The target is an HPr domain-containing protein from Thermococcus, and the sequence used here may be one domain of it. The site is a helical patch with exposed hydrophobic side chains, bordered by loops and the edge of a β-sheet.

Target sequence: MKIRKKVVVKNPEGLHARPASELVKALLGVSSEVYIVYKGMKANAKSILNILSLGVDPGAEVEVIVSGEDAEKVIEIVEGILDGEAKK

The binder is a nanobody (VHH) of 123 residues, which starts as: QVQLVESGGGLVQAGGSLRLSCAASGRTNSIVLMAWFRQAPGKEREFVAAVFRNGRTFYADSVKGRFTISRDNAKNTVFLQMNSLKPEDTAVYYCAALVPYDNGDYIFFEEYWGQGTQVTVSS

Modelled complex:
């Protein structure tokens, strides 16, 4: 199962150190492949270095691509982090 | 291929300073980002600091104001100046480098890692 969704990064920190770390942590143990596409770059969302290299600032639009059996659940996790919602 | 070699680790008392170095060799002109990570015993590897080729830097909250990352582009060497060290900074510190490649459809990123250098901060 493959989901592609365009998401605006509302997190006031963009996809920099803290949100990037939260994203990688949230995807630990997830079987789906997760990529973020921005300006022709396709970054593995399970790698903090890949995410940082995109240089995504607040307000930017990215495409999130999730491939796997749990893709619907995983896309919601990614959207929550990109919106800057706090999670326990 | 890129090879990374860390140096500068050691034993230091709390409040002290250390300077780590990471030398890159091989196809170094392709490196767009160099970074430091650390891993303490029983913990997952965590991000410490990164520097882009253009000089932009990022730091983990736990090290802001105490650590400074810098890059010598001519030598493809990255440094981590660690000041005001605390026992919780004790870890193996790893250098990483990121190299883009274009497969015709997208630019992807390959990651290269060093073997690590031990930093031990005694109380």
């Amino acid at each position: 199962m493959k989901i592609r969704k365009k998401v605006v990064v509302k997190n006031p920190e963009g996809l920099h150190a803290r949100p990037a770390s939260e994203l990688v942590k949230a995807l630990l143990g997830v079987s789906s492949e997760v990529y973020i596409v921005y300006k022709g770059m396709k970054a593995n969302a399970k790698s903090i270095l890949n995410i940082l290299s995109l240089g995504v600032d607040p307000g930017a639009e990215v495409e999130v691509i999730v491939s796997g059996e749990d893709a619907e659940k995983v896309i919601e996790i990614v959207e929550g982090i990109l919106d800057g919602e706090a999670k326990k | 291929q890129v090879q990374l070699v860390e140096s500068g680790g050691g034993l230091v008392q709390a409040g002290g300073s250390l300077r780590l170095s990471c030398a890159a060799s091989g196809r170094t002109n392709s490196i767009v980002l160099m970074a430091w990570f650390r891993q303490a015993p029983g913990k997952e590897r965590e991000f410490v600091a990164a520097v882009f080729r253009n000089g932009r830097t990022f730091y983990a909250d736990s090290v802001k104001g105490r650590f400074t990352i810098s890059r010598d582009n001519a030598k493809n060497t990255v440094f981590l100046q660690m000041n005001s060290l605390k026992p919780e900074d004790t870890a193996v510190y790893y250098c990483a480098a990121l190299v883009p490649y274009d497969n015709g459809d997208y630019i992807f990123f390959e990651e290269y890692w060093g073997q690590g250098t031990q930093v031990t901060v005694s109380s």

Residues are numbered sequentially along each chain, not by an antibody scheme. All structures and binding effects described here are computed, and none is measured.

At the start, the binder's L33, F37, F47, F52 and L98 cover the target's helical I48, L49, L52 and S53. The binder's CDR3 runs alongside the target's G40, M41 and K42, and its D61 forms a salt bridge with the target's R18. Every change is made in the binder, on the current lead, meaning the best design so far, and is judged against that lead.

## Design 1: position 111

The change is E111->P in CDR3, where the glutamate hydrogen-bonds to the target's S47 and N50. Computed binding stays about level, and the starting design remains the lead. Proline makes no lasting contact with the target, so these hydrogen bonds seem to add little net benefit, perhaps because water satisfies the same groups almost as well.

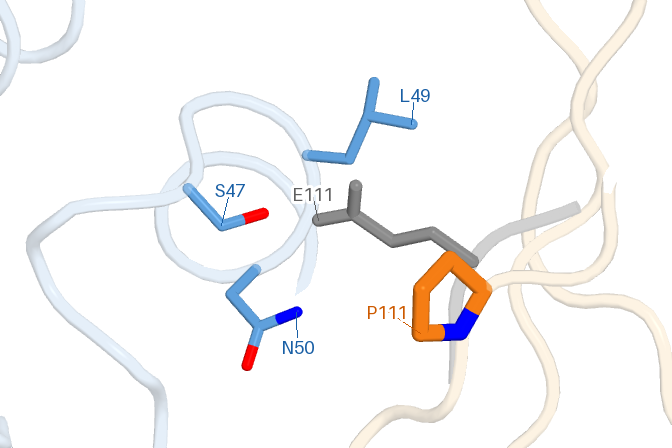
E111->P beside the target's S47, L49 and N50, with the old side chain in gray, the new one in orange and target residues in blue. Each close-up shows one of several predicted models, with close polar atoms joined by dashes; the discussion ignores those that don't recur across predictions.

## Design 2: position 59

Y59->M replaces a CDR2 tyrosine that has no stable contact with the target. Predicted binding is essentially unchanged, and the change is not kept. Methionine makes no stable contact either, as expected at a position outside the main interface.

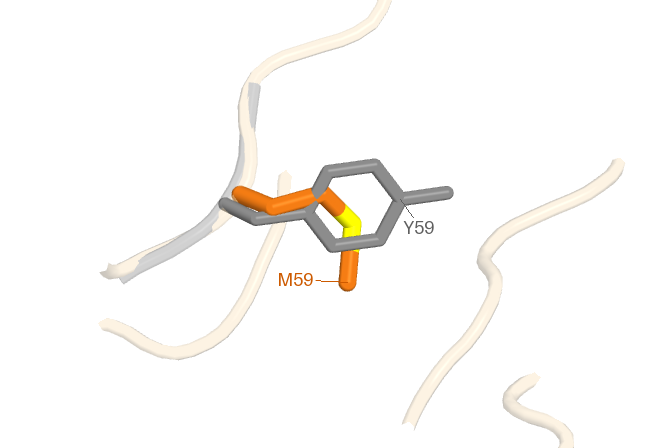
Y59->M, with the old binder laid onto the new pose and no target residue close enough to draw.

## Design 3: position 98

L98->G removes a CDR3 side chain that rests against the target's L49. This is predicted to boost binding, and the design becomes the current lead.

Glycine only grazes the target's L49 and S53, but the surrounding contacts rearrange. The binder's L33 moves from the target's L49 to its L52, and the binder's F52 gains the target's H16 and G55. The binder's F37 and F47 lose the target's L49 and I48, respectively. The leucine probably crowded the helix, which can now settle differently.

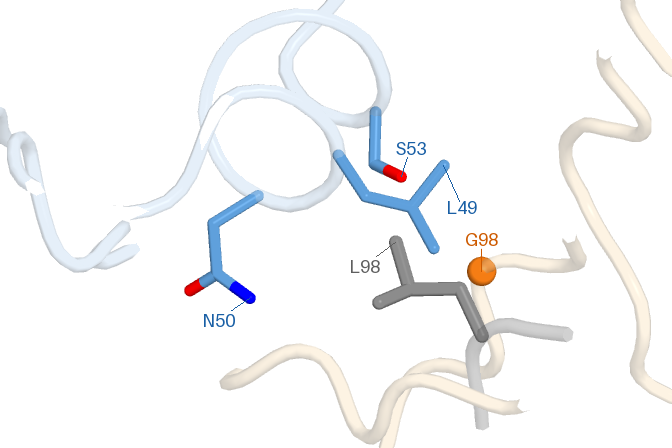
L98->G with the target's L49, N50 and S53.

## Design 4: positions 107 and 112

I107->T + Y112->L alters two CDR3 residues. I107 makes backbone-to-backbone hydrogen bonds with the target's G40 and K42 and lies against its M41, while Y112 only brushes the target's L49. The pair has little effect on computed binding and is set aside. Both new residues keep the old contacts. Threonine is β-branched like isoleucine, which likely suits a position that binds largely through its backbone.

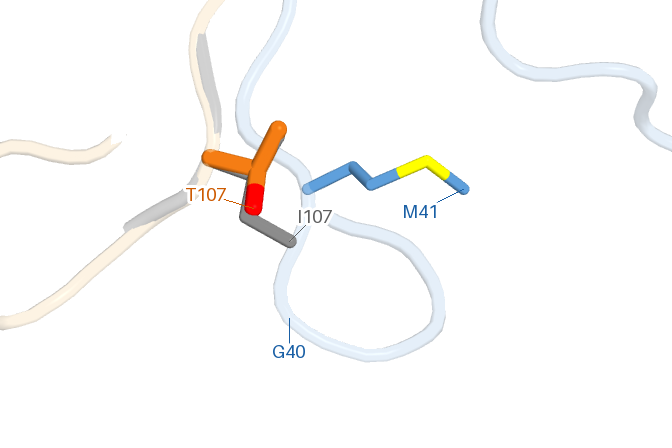
I107->T with the target's G40 and M41.

## Design 5: position 98

G98->H puts a ring where glycine lightly touches the target's L49 and S53. The result is a large predicted loss, so glycine stays. Histidine hydrogen-bonds to the target's S53 and L49 backbone and presses against its L49 and N50, but the binder's F52 loses the target's H16 and G55. Filling this space appears to undo the fit that glycine allows, and added local contacts do not compensate.

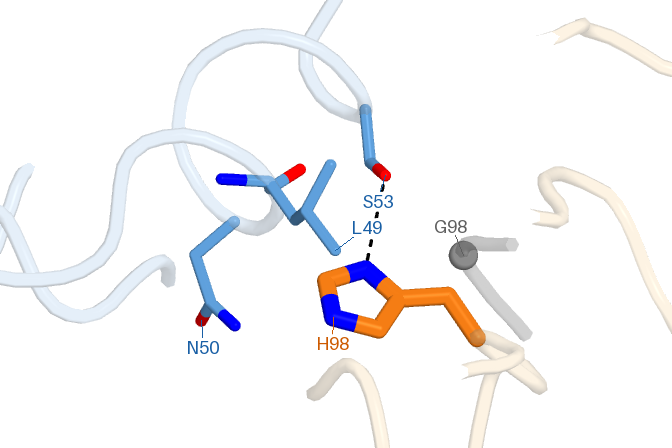
G98->H with the target's L49, N50 and S53.

## Design 6: position 111

E111->R reverses the charge of a residue that, in the current lead, hydrogen-bonds to the target's S47 and N50 and lies against its L49. Computed binding goes down sharply, and the change is dropped. Arginine still reaches the target's S47 and L49 but loses the bond to N50. Since proline gives up that bond harmlessly in the starting design, arginine's length or positive charge is the likelier problem.

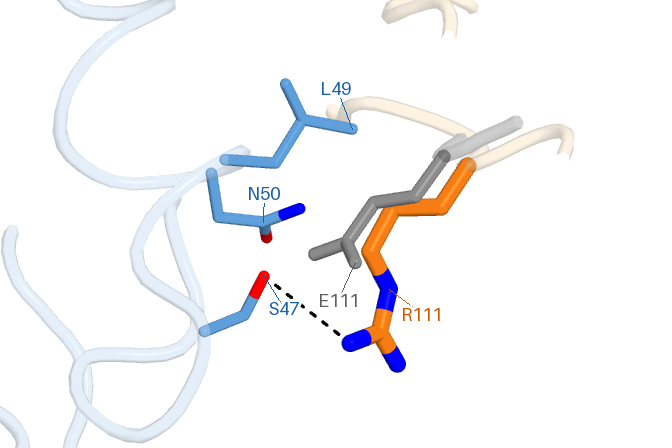
E111->R with the target's S47, L49 and N50.

## Design 7: position 112

Y112->F takes the hydroxyl off a CDR3 residue in glancing contact with the target's L49. Predicted binding holds steady, and the lead stands. Phenylalanine has no lasting target contact, and the salt bridge from the binder's D61 to the target's R18 also disappears. Neither interaction seems decisive.

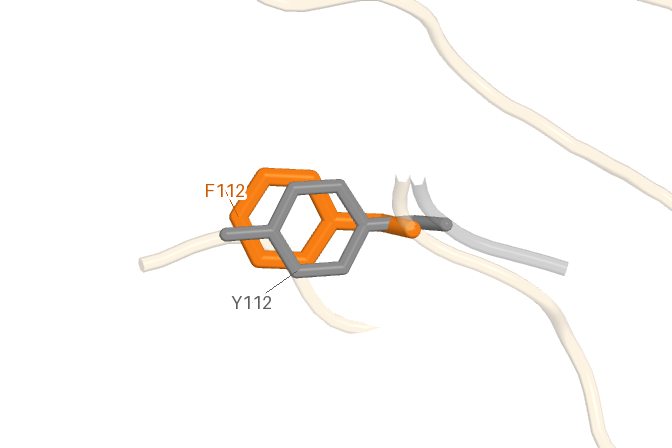
Y112->F, with no target residue close enough to draw.

## Design 8: positions 52 and 109

F52->L + F109->S replaces two aromatic rings. In CDR2, F52 covers the target's H16, L52, S53 and G55. In CDR3, F109 lies against the target's M41, S53 and L54, and makes a backbone hydrogen bond with its N50. The design is about as good a predicted binder as the lead and is not adopted.

The leucine touches only the target's S53. The serine keeps the backbone bond and adds a hydrogen bond to that same S53, while the binder's L33, F37 and F47 regain their earlier contacts. These gains may offset the lost ring packing, though the two changes cannot be separated.

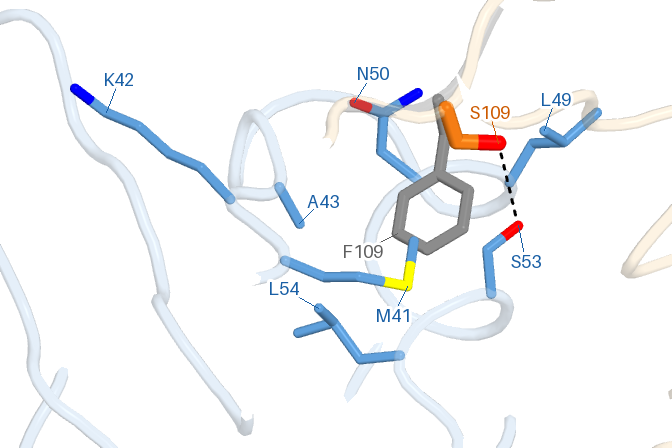
F109->S with the target's M41, K42, A43, L49, N50, S53 and L54.

## Design 9: positions 58 and 98

F58->Y + G98->Y introduces two tyrosines. F58, in CDR2, sits against the target's H16, and G98 skims the target's L49 and S53. Together they are predicted to diminish binding greatly, and neither is kept. The complex has no reliable modelled arrangement, so new contacts cannot be read. Crowding at position 98 would agree with the histidine result, but position 58 may contribute too.

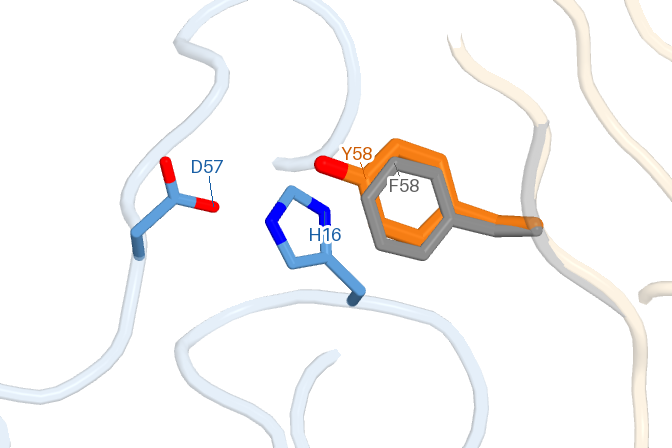
F58->Y near the target's H16 and D57, with the variant laid onto the earlier design's pose.

## Design 10: position 109

F109->A cuts the ring that contacts the target's M41, S53 and L54 back to a methyl group. This is a much poorer predicted binder, and the lead is unchanged. Alanine keeps the backbone bond to the target's N50 and touches that residue, but loses the ring's other partners. It offers neither phenylalanine's nonpolar surface nor serine's hydroxyl, which may explain the drop, although the serine design also carries a second change.

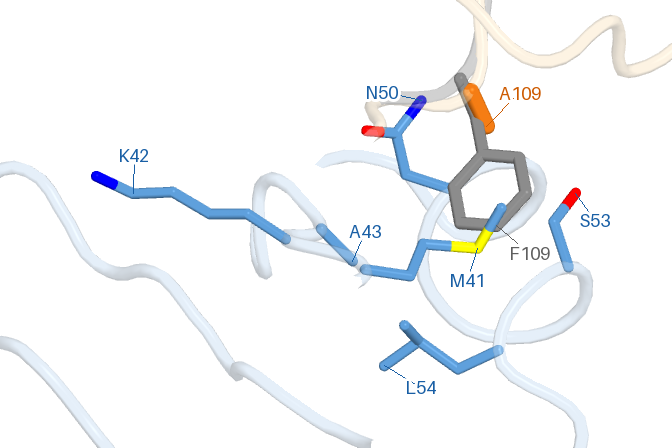
F109->A with the target's M41, K42, A43, N50, S53 and L54.

## Design 11: position 59

Y59->F removes the hydroxyl from a residue that, in the current lead, just reaches the target's A17. There is no clear predicted gain or loss, so tyrosine stays. Phenylalanine makes the same faint contact, suggesting that the hydroxyl does little for the interface.

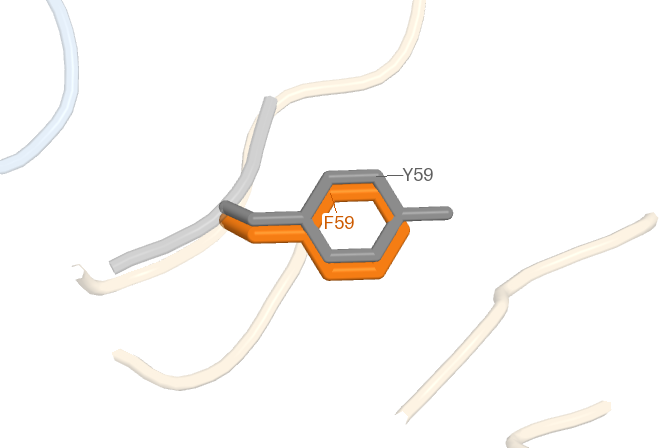
Y59->F, with no target residue close enough to draw.

## Design 12: positions 59 and 109

Y59->W + F109->R combines a change at the faint contact with the target's A17 and one at the ring lying on its M41, S53 and L54. Computed binding falls steeply, and both are discarded.

Tryptophan still grazes the target's A17, but arginine retains only a slight contact with the target's N50. Nearby, the binder's Y106 loses the target's V37, and its I107 loses the backbone bond to the target's G40. A charge on this largely nonpolar patch is the likely cause, though it is not tested alone.

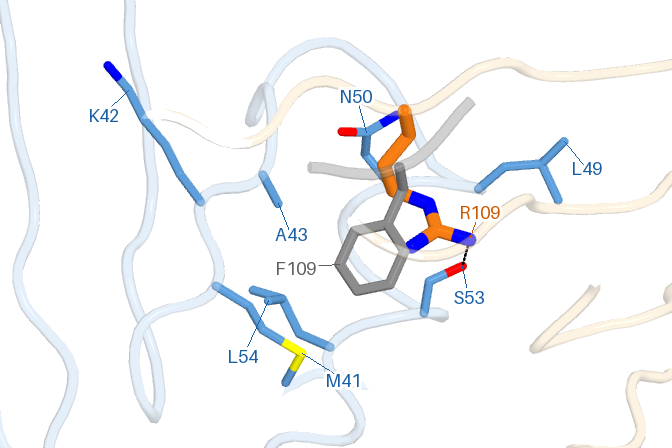
F109->R with the target's M41, K42, A43, L49, N50, S53 and L54.

## Design 13: position 96

A96->I enlarges a residue at the base of CDR3 that touches the target's L49. A large predicted loss follows, and alanine is retained. The target's L49 now meets the isoleucine and also the binder's L33, A35 and F37. However, the target's L52 loses the binder's L33 and F47. As at position 98, extra bulk probably displaces the helix from its better seating.

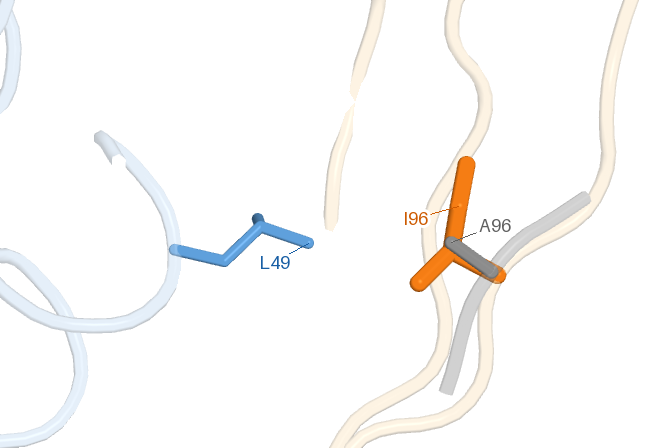
A96->I with the target's L49, the old binder laid onto the new pose.

## Design 14: position 106

Y106->S removes a CDR3 ring that lies on the target's V37 and K42. Computed binding hardly moves, and the lead stands. Serine only brushes the target's K42, and backbone bonds to the target's G40 and N50 are lost, while the binder's F109 gains the target's A43. This edge of the interface seems able to rearrange at little cost.

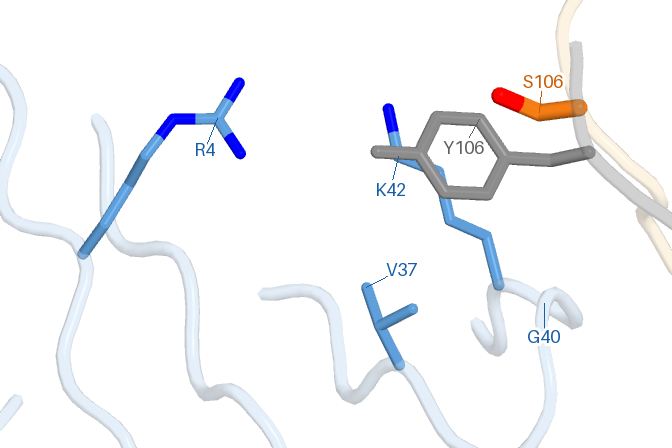
Y106->S with the target's R4, V37, G40 and K42.

## Design 15: position 58

F58->H swaps the ring that rests on the target's H16 for a smaller, more polar one. Predicted binding is much the same, and the change is not carried forward. Histidine keeps the contact, and the binder's F47 regains the target's I48. A flat ring of either kind appears to serve here.

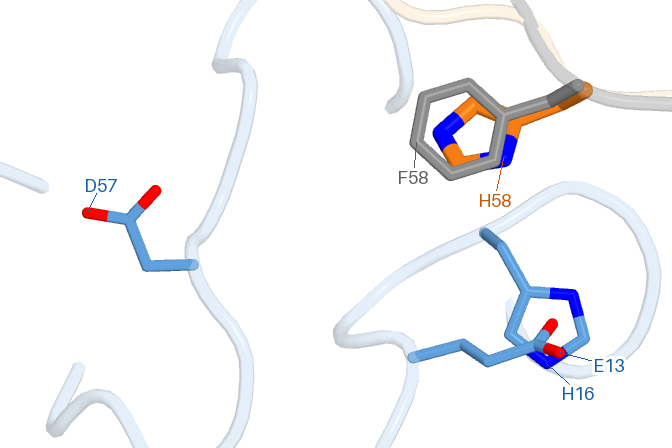
F58->H with the target's E13, H16 and D57.

## Design 16: positions 33 and 59

L33->I + Y59->S changes a CDR1 leucine that contacts the target's L52 and the tyrosine that skims its A17. The pair is neutral for computed binding and is not kept. Isoleucine touches the target's S53 as well as its L52, and serine keeps the faint contact. The binder's F52 loses the target's H16, so small gains and losses may cancel.

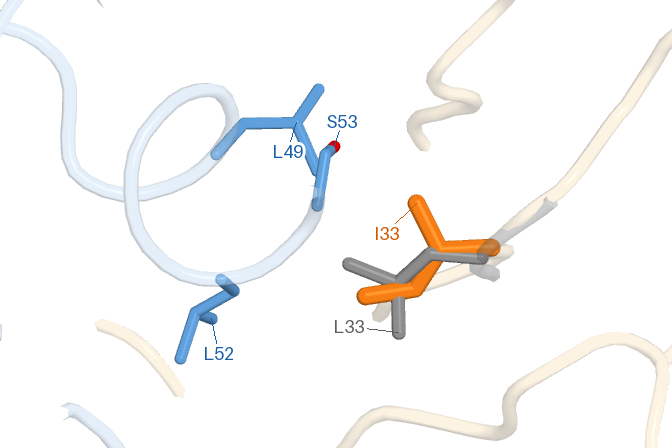
L33->I with the target's L49, L52 and S53.

## Design 17: position 102

D102->R reverses the charge of a CDR3 residue with no stable target contact. Computed binding goes up, and this design, which also carries G98, becomes the current lead. Arginine has no stable target contact either, so contacts do not explain the gain. Longer-range electrostatics or an effect on loop shape is possible.

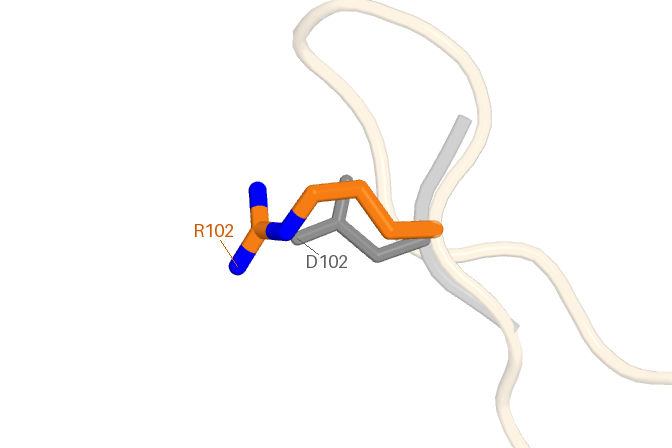
D102->R, with no target residue close enough to draw.

## Design 18: positions 33 and 52

L33->I + F52->A changes the leucine on the target's L52 and the ring that spans its H16, L52, S53 and G55. The design is a better predicted binder and takes over as the lead.

Alanine makes no lasting target contact, but isoleucine now spans the target's L49, L52 and S53. The binder's F58 gains the target's L52, and its R56 hydrogen-bonds to the backbone of the target's E13. Removing the ring may let these neighbors close in. Isoleucine gives no gain when paired with Y59->S, but alanine is never tested alone, so the credit belongs to the pair.

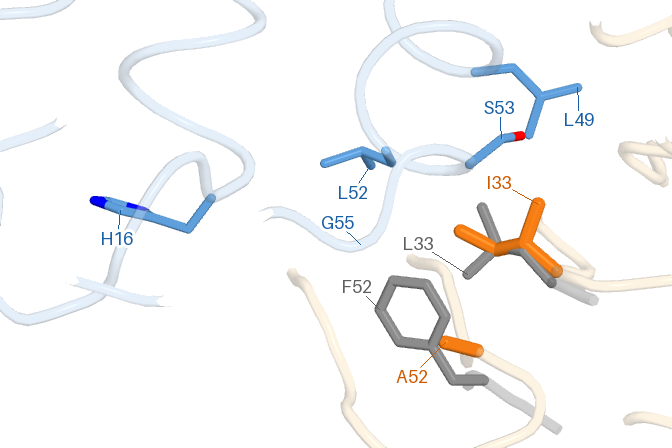
L33->I + F52->A with the target's H16, L49, L52, S53 and G55.

## What the predictions favor

The best design overall is design 18, which carries L33->I + F52->A + L98->G + D102->R. It is a far better predicted binder than the start, and its interface is modelled with confidence.

Final sequence: QVQLVESGGGLVQAGGSLRLSCAASGRTNSIVIMAWFRQAPGKEREFVAAVARNGRTFYADSVKGRFTISRDNAKNTVFLQMNSLKPEDTAVYYCAAGVPYRNGDYIFFEEYWGQGTQVTVSS

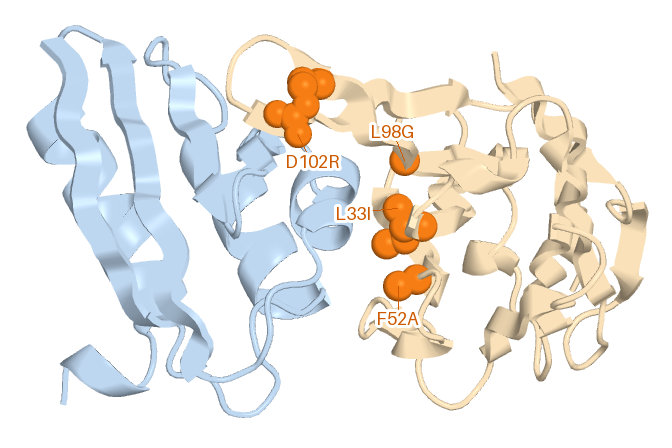
The final complex, with the target in pale blue, the binder in pale orange and side chains that differ from the start as orange spheres.

The predictions favor a hydrophobic cradle for the target's I48, L49 and L52, built from the binder's I33, F37, F47 and F58, with histidine also tolerated at 58. That cradle needs room. Glycine at 98 and alanine at 96 are preferred to the larger residues tried, and alanine at 52 is favored together with isoleucine at 33.

In CDR3, the modelled interface pairs the backbone of position 107 with the target's G40 and K42, using isoleucine or threonine. Phenylalanine at 109 covers the target's M41, A43, S53 and L54, and serine is tolerated there in the company of F52->L. Glutamate suits 111, although its hydrogen bonds appear dispensable, and arginine is favored at 102 for reasons that remain unclear. The binder's positions 59, 106 and 112 look permissive.

The changes to avoid are added bulk at 96 or 98, alanine and probably arginine at 109, and arginine at 111. For this target, computed binding seems to depend more on how the helix is seated than on how many contacts any one side chain makes.